# Design review: an antibody Fv against a bacterial DUF1330 protein

The site on this bacterial DUF1330 domain-containing protein mixes small hydrophobic side chains with charges of both signs, spread across helices and neighboring loops. A binder has to cover the nonpolar surface while compensating the polar groups it takes out of water. Nothing here comes from experiment: both structures and binding outcomes are computed.

Target: MPKGYIVAMYREVKDPKRLAAYAELAGQAIKEAGAKILVRGGRVKALESAVEERTVILEFPSFDAALEYFEGPSYQKALAALGEGAVVRELRAVEGVD

Starting design: VH: QVQLQESGPGLVKPSETLSLTCTVSGGSIDSDNDFWGWIRQPPGKGLEWIGSILGKELPIYNPSLKSRVTISVDTSKNQFSLKMNSMTAADTAVYYCARNDVIEFPPYPWGFYTVFSYWGQGTLVTVSS VL: QSALTQPPSVSGAPGQRVAISCTGSSANIVANNDVHWYQQLPRTAPKLLIYGNDERPSGVPDRFSGSQSGTSASLVITGLQPEDEADYFCQSQDDFGIPGVFGTGTKVTVL

This is the structural model for those sequences.
Amino acid sequence: MPKGYIVAMYREVKDPKRLAAYAELAGQAIKEAGAKILVRGGRVKALESAVEERTVILEFPSFDAALEYFEGPSYQKALAALGEGAVVRELRAVEGVD
Amino acid sequence: QVQLQESGPGLVKPSETLSLTCTVSGGSIDSDNDFWGWIRQPPGKGLEWIGSILGKELPIYNPSLKSRVTISVDTSKNQFSLKMNSMTAADTAVYYCARNDVIEFPPYPWGFYTVFSYWGQGTLVTVSS
Amino acid sequence: QSALTQPPSVSGAPGQRVAISCTGSSANIVANNDVHWYQQLPRTAPKLLIYGNDERPSGVPDRFSGSQSGTSASLVITGLQPEDEADYFCQSQDDFGIPGVFGTGTKVTVL
């Protein structure tokens, strides 16, 4: 079964305290979902048209598991802690290969 | 500057519920968006994080305790509280309240730490018949 | 499995150097997460001593230093003084960023 991925590419962090609170709550949701953290806030180099900002990549047992994590009550608590306007980011769920 | 003080009973009977309150002074619970936490230390042993709360409604609990722990905030009194059900002798400990701070660090702007910067003095809770 | 392992005790004479290790039961806890250190003097609450592996808060003497290498973090005390006799705890996050992974604690005895 192909893995599922959530990719977050940040463009701006306006409120680092809110992001930290979100990250702690999201960590609990990630663990509950059985996800693997592949990338979380490490070093970034812009190679082409990118913004050098926080990047997160999560791996899930399936694409549907990634969607269930995003829609689940634990992750939605993390989103509430983040609040509106704390960050500007692009977030997607993606199905992997084989 | 920010000070925390625990209050509550020092003695709890087995199977009963512990209820502790932490009063915050020199700062406001709802104005700083910080985490407010409870940590315990059994006599002569190490530290165990019980849980923390962001704002009024966003608790995070230690998974090993979460079935019997509730943390709440009363912003009008500038207090936060711990309730722990089904106490046993193994729960005898000094209970600390603390503030979690977020500290940014320089290598890149999205880097930060969360640490327990301010602690209450601690209160001994004994679970005994 | 989630605990950080420290030696139970270390000792040194005044003026000597002591070091305290902090090792995760999973290599990823220390290697992927920064380590913080707390000093707990007898009958007092813990106090933040080092954060982010090697940063000292204001008021902490420079004889306290921290480092991280691979799967282990270390707190070093140089010029050991009688007031350094205390318990020392490392702290980090688990692999998922959930806080409150504390080390087992190390008692420093000044001889």

Numbering runs sequentially along each chain. Binder residues carry VH or VL, and residues without a prefix belong to the target. Each trial modifies the parent sequence, the best design so far, and its replacements are dropped unless stated otherwise.

## CDR-H3 and the neighboring loops

Trial 1 makes VH G111N + F112Y in CDR-H3. The glycine has no stable contact, and the phenylalanine rests on Leu19 and Ala20. With these replacements, the variant is predicted to outperform the parent sequence, and both carry forward. VH Asn111 hydrogen-bonds to Arg54 and the Gly41 backbone, while VH Tyr112 lies against Val13 and Pro16. The pair plausibly anchors the loop on two surfaces.

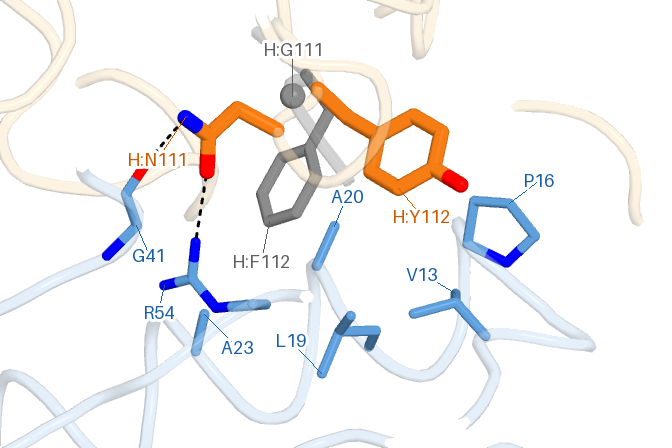
VH G111N + F112Y, with old side chains gray and new ones orange, near target Val13, Pro16, Gly41 and Arg54 in blue. In every panel, a dashed line is a polar contact in that particular model; only those that persist from model to model count as bonds in the text.

Trial 2 makes VH D32Q + T114Y + VL I98N. The old VH residues graze Lys17 and Ala20, respectively, and VL Ile98 meets Glu24 through packing and a backbone hydrogen bond. Following these replacements, predicted binding is reduced. VH Tyr114 bonds to the Ala20 and Ala21 backbone, but VL Asn98 scarcely reaches Glu24 and VL Asp94 loses its Lys31 salt bridge. These losses may outweigh the gains.

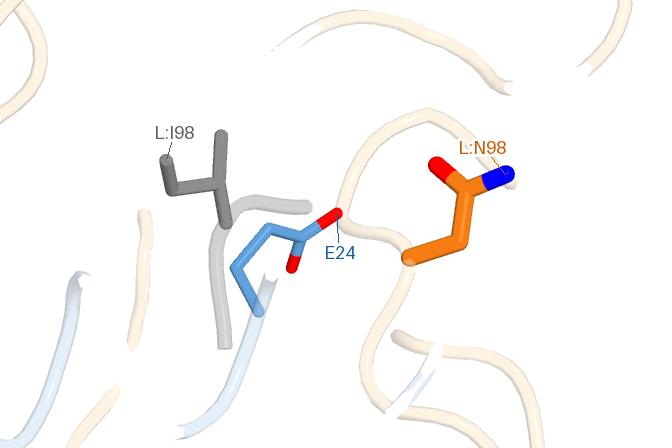
VL I98N near Glu24, with the old binder overlaid on the new pose.

Trial 3 makes VH D32E + F35Y + VL D34A. In CDR-H1, VH Asp32 grazes Lys17 and VH Phe35 covers Ala20 and Ala21; VL Asp34 has no stable contact. For this variant, the modelled interface binds better, and all three carry forward. VH Tyr35 adds a hydrogen bond to the Ala21 backbone, a possible reason, although its effect is not isolated.

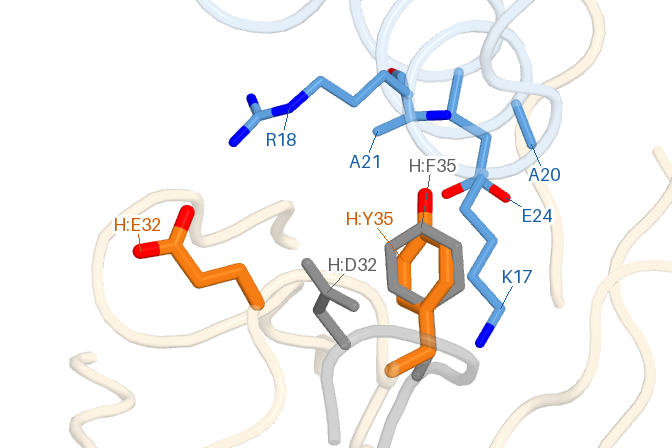
VH D32E + F35Y near Lys17, Arg18, Ala20 and Ala21.

Trial 4 makes VH Y108W + T114P in CDR-H3. The tyrosine covers Gly42 and Arg43, and the threonine hydrogen-bonds to Glu24. Relative to the parent sequence, computed binding deteriorates. Tryptophan keeps only Arg43, and proline cannot donate a hydrogen bond to Glu24. Either loss could be responsible.

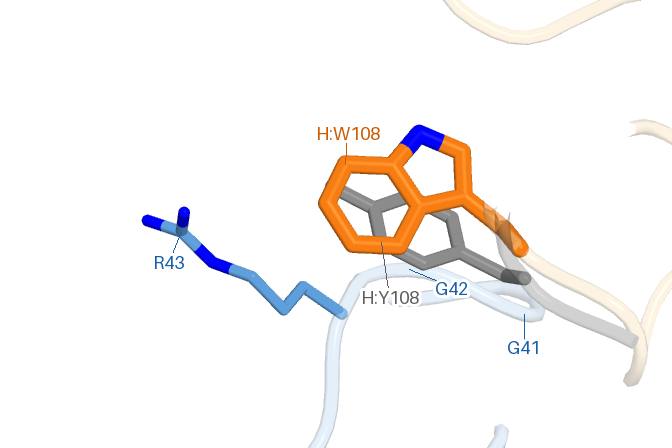
VH Y108W near Gly41, Gly42 and Arg43.

Trial 5 makes VH L54A + I60N + Y112W. In CDR-H2, the leucine touches Arg18 and the isoleucine Ala21, Glu24 and Leu25; the tyrosine covers Val13, Pro16 and Leu19. Predicted affinity stays about the same. VH Asn60 bonds to Gln28, and VH Trp112 covers Leu19, Ala20, Ala23 and Arg54, suggesting that another aromatic ring can serve here.

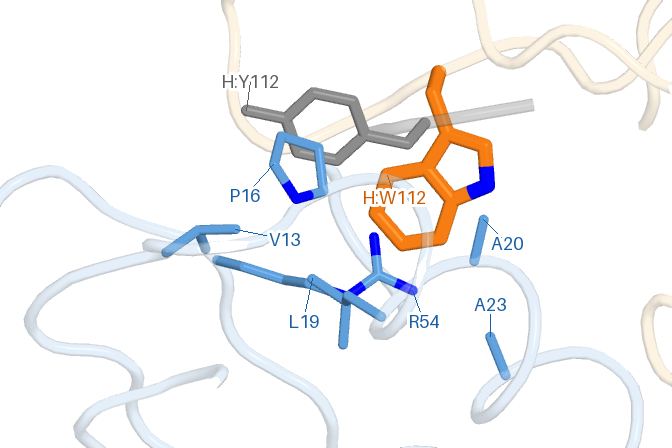
VH Y112W near Leu19, Ala20, Ala23 and Arg54.

Trial 6 makes VH N33R + Y112D. The asparagine has a backbone hydrogen bond with Lys17, and the tyrosine covers Val13, Pro16 and Leu19. If these replacements go ahead, the parent sequence is expected to be much the better binder. No reliable pose emerges, so the cause is uncertain, though a carboxylate seems ill suited to that nonpolar patch.

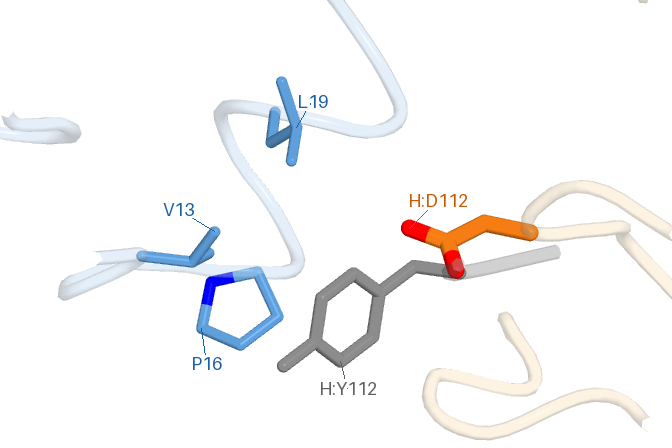
VH Y112D with Val13, Pro16 and Leu19.

Trial 7 makes VH N33D + W110R + Y112M. Alongside the same two positions, it replaces a tryptophan that bonds to the Gly41 and Gly42 backbone and contacts Arg43, Val44 and Glu52 through Arg54. Following these replacements, predicted binding is greatly reduced. VH Arg110 holds only a salt bridge to Glu53, probably a poor exchange. VH Met112 loses Val13, and VH Asp33 approaches the like-charged Asp15.

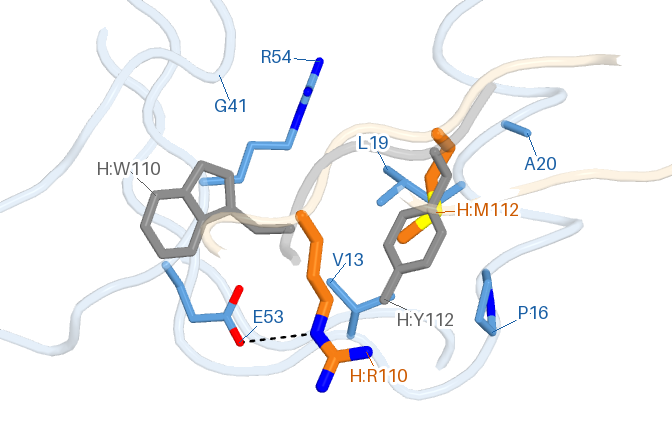
VH W110R + Y112M near Pro16, Leu19, Gly41 and Glu53.

## The helical face

Trial 8 makes VH Y112K + VL F96L + G97N. The tyrosine occupies its nonpolar patch; in CDR-L3, the phenylalanine covers Gly27, Ile30 and Lys31, and the glycine grazes Glu24 and Arg40. For this variant, the modelled interface binds far worse. VH Lys112 keeps only Pro16, and VL Leu96 shifts to Ala23, Glu24 and Arg40. Removing both rings probably unseats the loops.

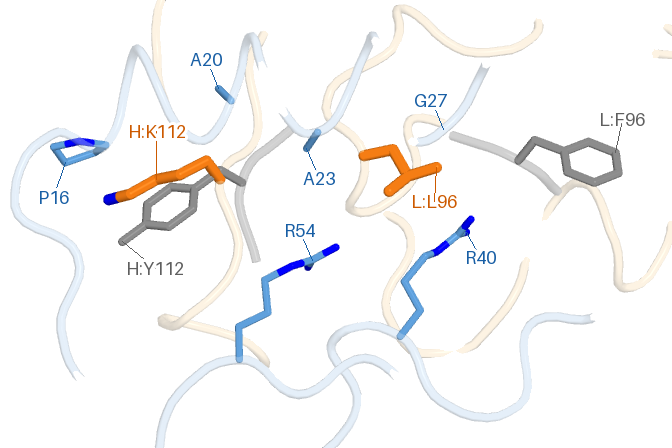
VH Y112K + VL F96L near Pro16, Ala23, Gly27 and Arg40, with the old binder overlaid on the new pose.

Trial 9 makes VH L58F + I60Y + Y112D. The leucine touches Ala81, the isoleucine the helix around Glu24, and the tyrosine its usual patch. Against the parent sequence, computed binding deteriorates sharply. The new CDR-H2 rings pack broadly, reaching Gln28, Lys77 and Ala80, but VH Asp112 makes no stable contact. The extra packing apparently cannot compensate.

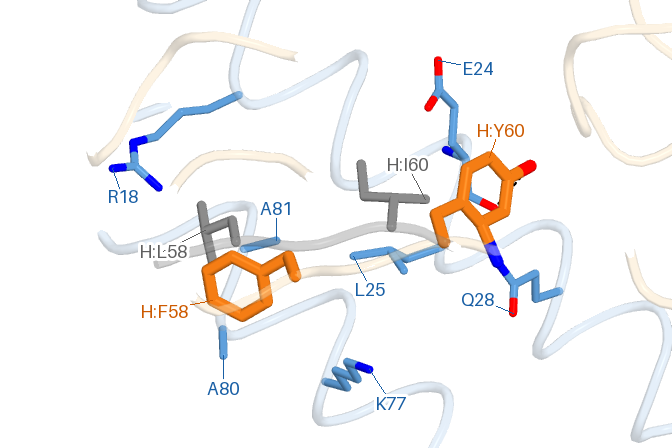
VH L58F + I60Y near Leu25, Gln28, Lys77 and Ala81.

Trial 10 makes VH E32D + N33S + L54V, at residues that respectively graze Arg18, bond to Lys17 and lean on Arg18. Predicted affinity is essentially unchanged. VH Ser33 still touches Lys17 and VH Val54 meets Ala21, so this edge seems to tolerate smaller side chains.

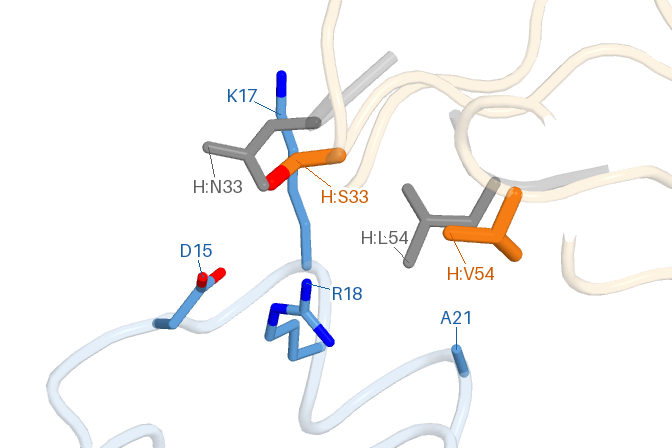
VH N33S + L54V near Lys17, Arg18 and Ala21.

Trial 11 makes VH L54F + L58V + VL P99R, at residues touching Arg18, Ala81 and Glu24, respectively. With these replacements, the variant is expected to roughly match the parent sequence. VH Phe54 spreads over Lys17, Arg18 and Ala21, while VH Val58 loosens its contact. VL Arg99 forms a salt bridge with Glu24 but sits near the positive Lys31, so gains and costs may cancel.

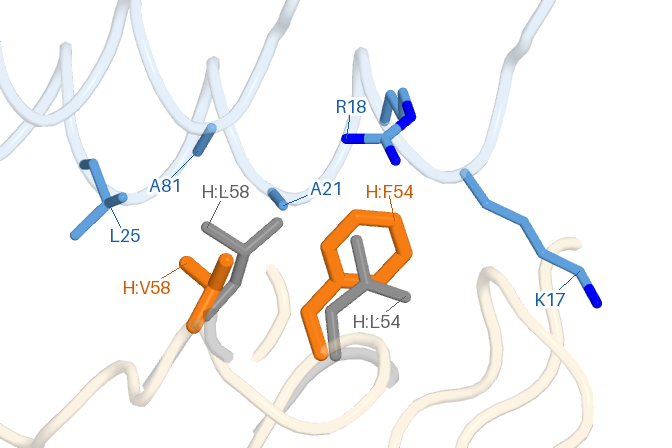
VH L54F + L58V near Arg18, Ala21, Leu25 and Ala81.

Trial 12 makes VH L58M + Y112D + VL D95S. The leucine touches Ala81, the tyrosine covers its patch, and the aspartate has a backbone hydrogen bond with Arg40. Following these replacements, predicted binding falls steeply. There is no trustworthy pose to interpret, but VH Asp112 is again a suspect.

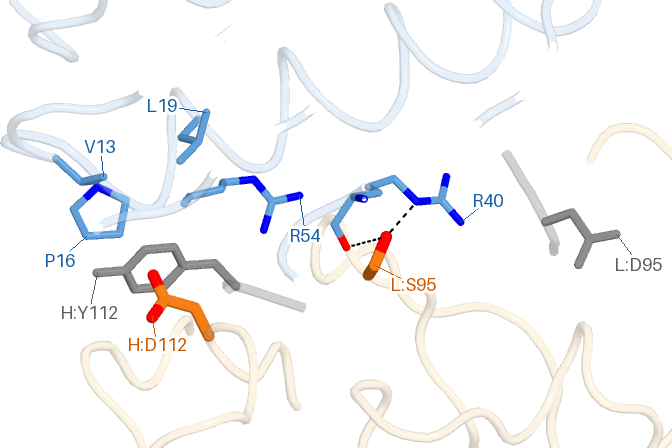
VH Y112D + VL D95S with Val13, Pro16, Leu19 and Arg40.

Trial 13 makes VH Y35N + I60F + N111G. The tyrosine bonds to Ala21, the isoleucine rests on the same helix, and the asparagine bonds to Gly41 and Arg54. This variant is modelled to bind far worse. Without a dependable pose, losing those hydrogen bonds is only a candidate explanation.

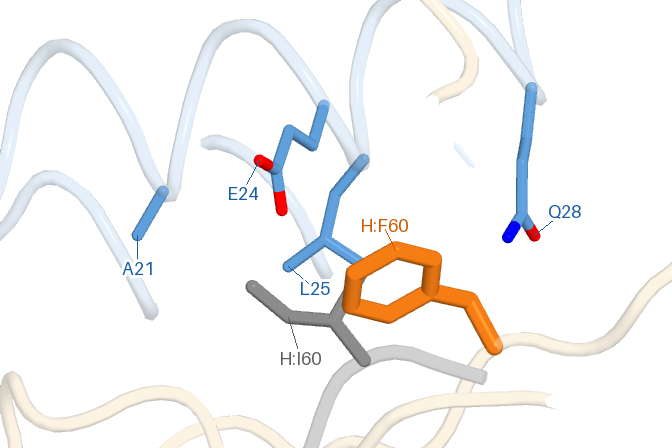
VH I60F with Ala21, Glu24, Leu25 and Gln28.

Trial 14 makes VH E32Q + N33D + VL F96Y. The glutamate grazes Arg18, the asparagine bonds to Lys17, and the phenylalanine covers Gly27, Ile30 and Lys31. Relative to the parent sequence, computed binding holds about level. VH Asp33 and VL Tyr96 reproduce the old contacts, which probably explains why.

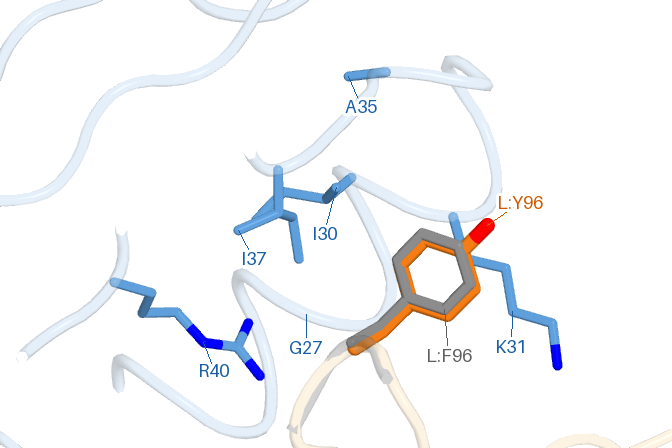
VL F96Y near Gly27, Ile30, Lys31 and Arg40.

## The Gly41 loop and its surroundings

Trial 15 makes VH Y108F + W110Q + VL P99N. The tyrosine covers Gly42 and Arg43, the tryptophan grips the Gly41 loop, and the proline touches Glu24. Predicted affinity goes up, and all three carry forward. VH Phe108 preserves the packing, and VH Gln110 covers less surface but keeps the glycine backbone bonds. VL Asn99 adds hydrogen bonding to Glu24, a plausible contributor, although VH Thr114 loses its own bond there.

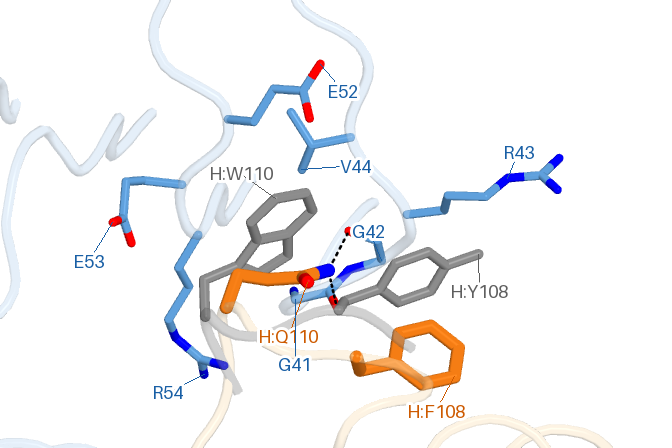
VH Y108F + W110Q near Gly41, Gly42, Arg43 and Glu53.

Trial 16 makes VH Y112L + VL I98V. The tyrosine covers Val13, Pro16 and Leu19, and the isoleucine Gly27 and Gln28. If these go ahead, the parent sequence is predicted to remain by far the better binder. VH Leu112 misses Val13, VL Val98 only skims the helix, and VH Gln110 loses its backbone bonds. Hydrophobicity alone may be insufficient at VH 112.

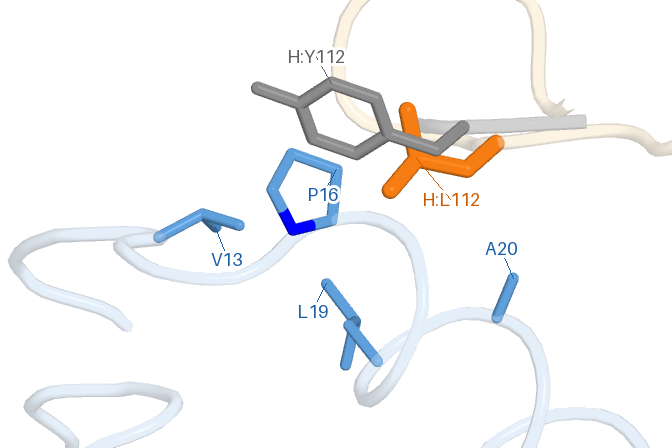
VH Y112L near Val13, Pro16, Leu19 and Ala20.

Trial 17 makes VH N33Y + F108Q + VL F96W. The asparagine now only grazes Lys17, VH Phe108 covers Gly42 and Arg43, and VL Phe96 reaches Ile37 as well as the helix. Following these replacements, predicted binding is reduced. VH Gln108 turns to the Glu52 backbone, VL Trp96 misses Ile37, and VH Gln110 loses its glycine bonds. A looser hold on the loop is a likely cause.

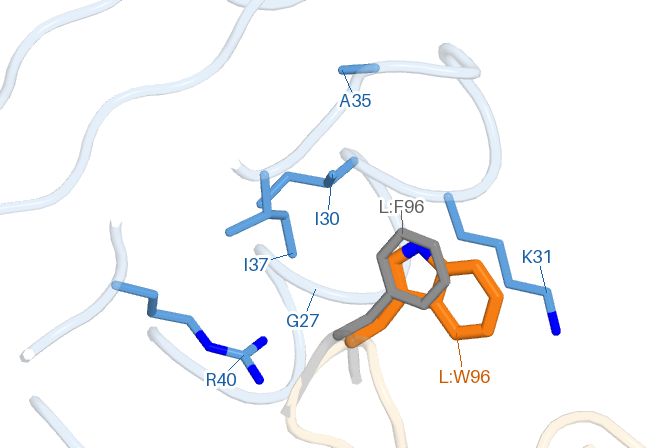
VL F96W near Gly27, Ile30, Lys31 and Ile37.

Trial 18 makes VH N33D + L58K + Q110W. The asparagine grazes Lys17, the leucine touches Ala81, and the glutamine bonds to Gly41 and Gly42. For this variant, the modelled interface binds better, and all three carry forward. VH Trp110 keeps those bonds and adds packing from Gly41 through Val44, while VH Asp33 gains a backbone bond with Lys17. These gains may outweigh placing VH Asp33 near Asp15 and VH Lys58 near Arg18.

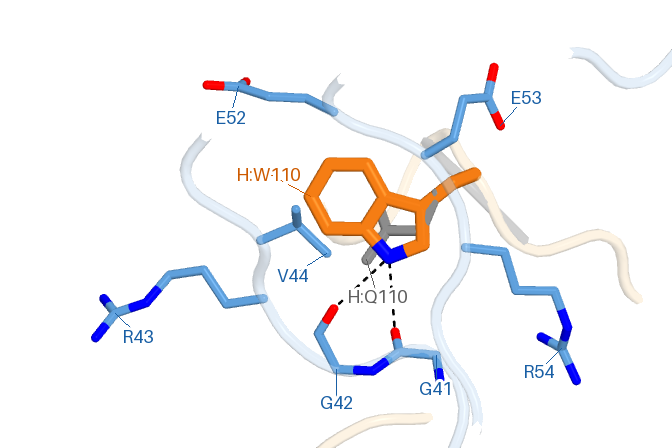
VH Q110W near Gly41, Gly42, Arg43, Val44 and Arg54.

## The whole interface

The best design comes from trial 18 and is predicted to bind far better than the start, with a confidently modelled interface. It carries VH D32E + N33D + F35Y + L58K + Y108F + G111N + F112Y and VL D34A + P99N.

Final design: VH: QVQLQESGPGLVKPSETLSLTCTVSGGSIDSEDDYWGWIRQPPGKGLEWIGSILGKEKPIYNPSLKSRVTISVDTSKNQFSLKMNSMTAADTAVYYCARNDVIEFPPFPWNYYTVFSYWGQGTLVTVSS VL: QSALTQPPSVSGAPGQRVAISCTGSSANIVANNAVHWYQQLPRTAPKLLIYGNDERPSGVPDRFSGSQSGTSASLVITGLQPEDEADYFCQSQDDFGINGVFGTGTKVTVL

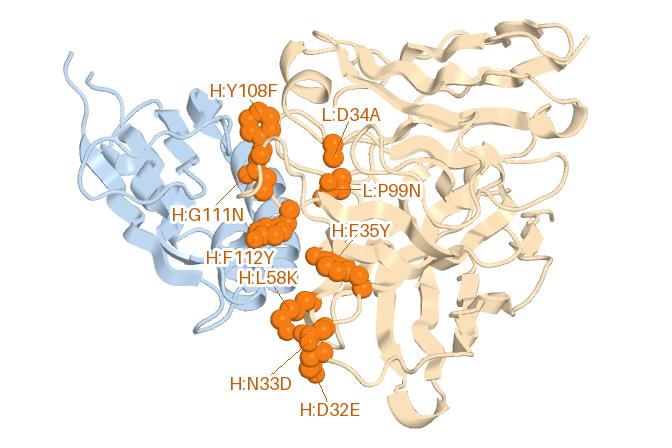
The final complex, with the target pale blue, the binder pale orange and side chains that differ from the start as orange spheres.

Because replacements come in groups, preferences at single positions are inferences. The predictions favor an aromatic ring at VH 112, with tyrosine covering Val13, Pro16 and Leu19. Along the Gly41 loop they favor a phenyl ring at VH 108 and neutral hydrogen-bond donors to the target backbone: asparagine at VH 111 and tryptophan at VH 110, where glutamine also serves. On the helical face they favor tyrosine at VH 35 against Ala21, phenylalanine or tyrosine at VL 96 against Ile30, and asparagine at VL 99 against Glu24. VH 32, 33, 54 and 58 appear more permissive.

The predictions argue against charged or aliphatic side chains at VH 112, and against trading the backbone hydrogen bonds of VH 110 for a salt bridge. New contacts elsewhere do not rescue predicted binding in those variants.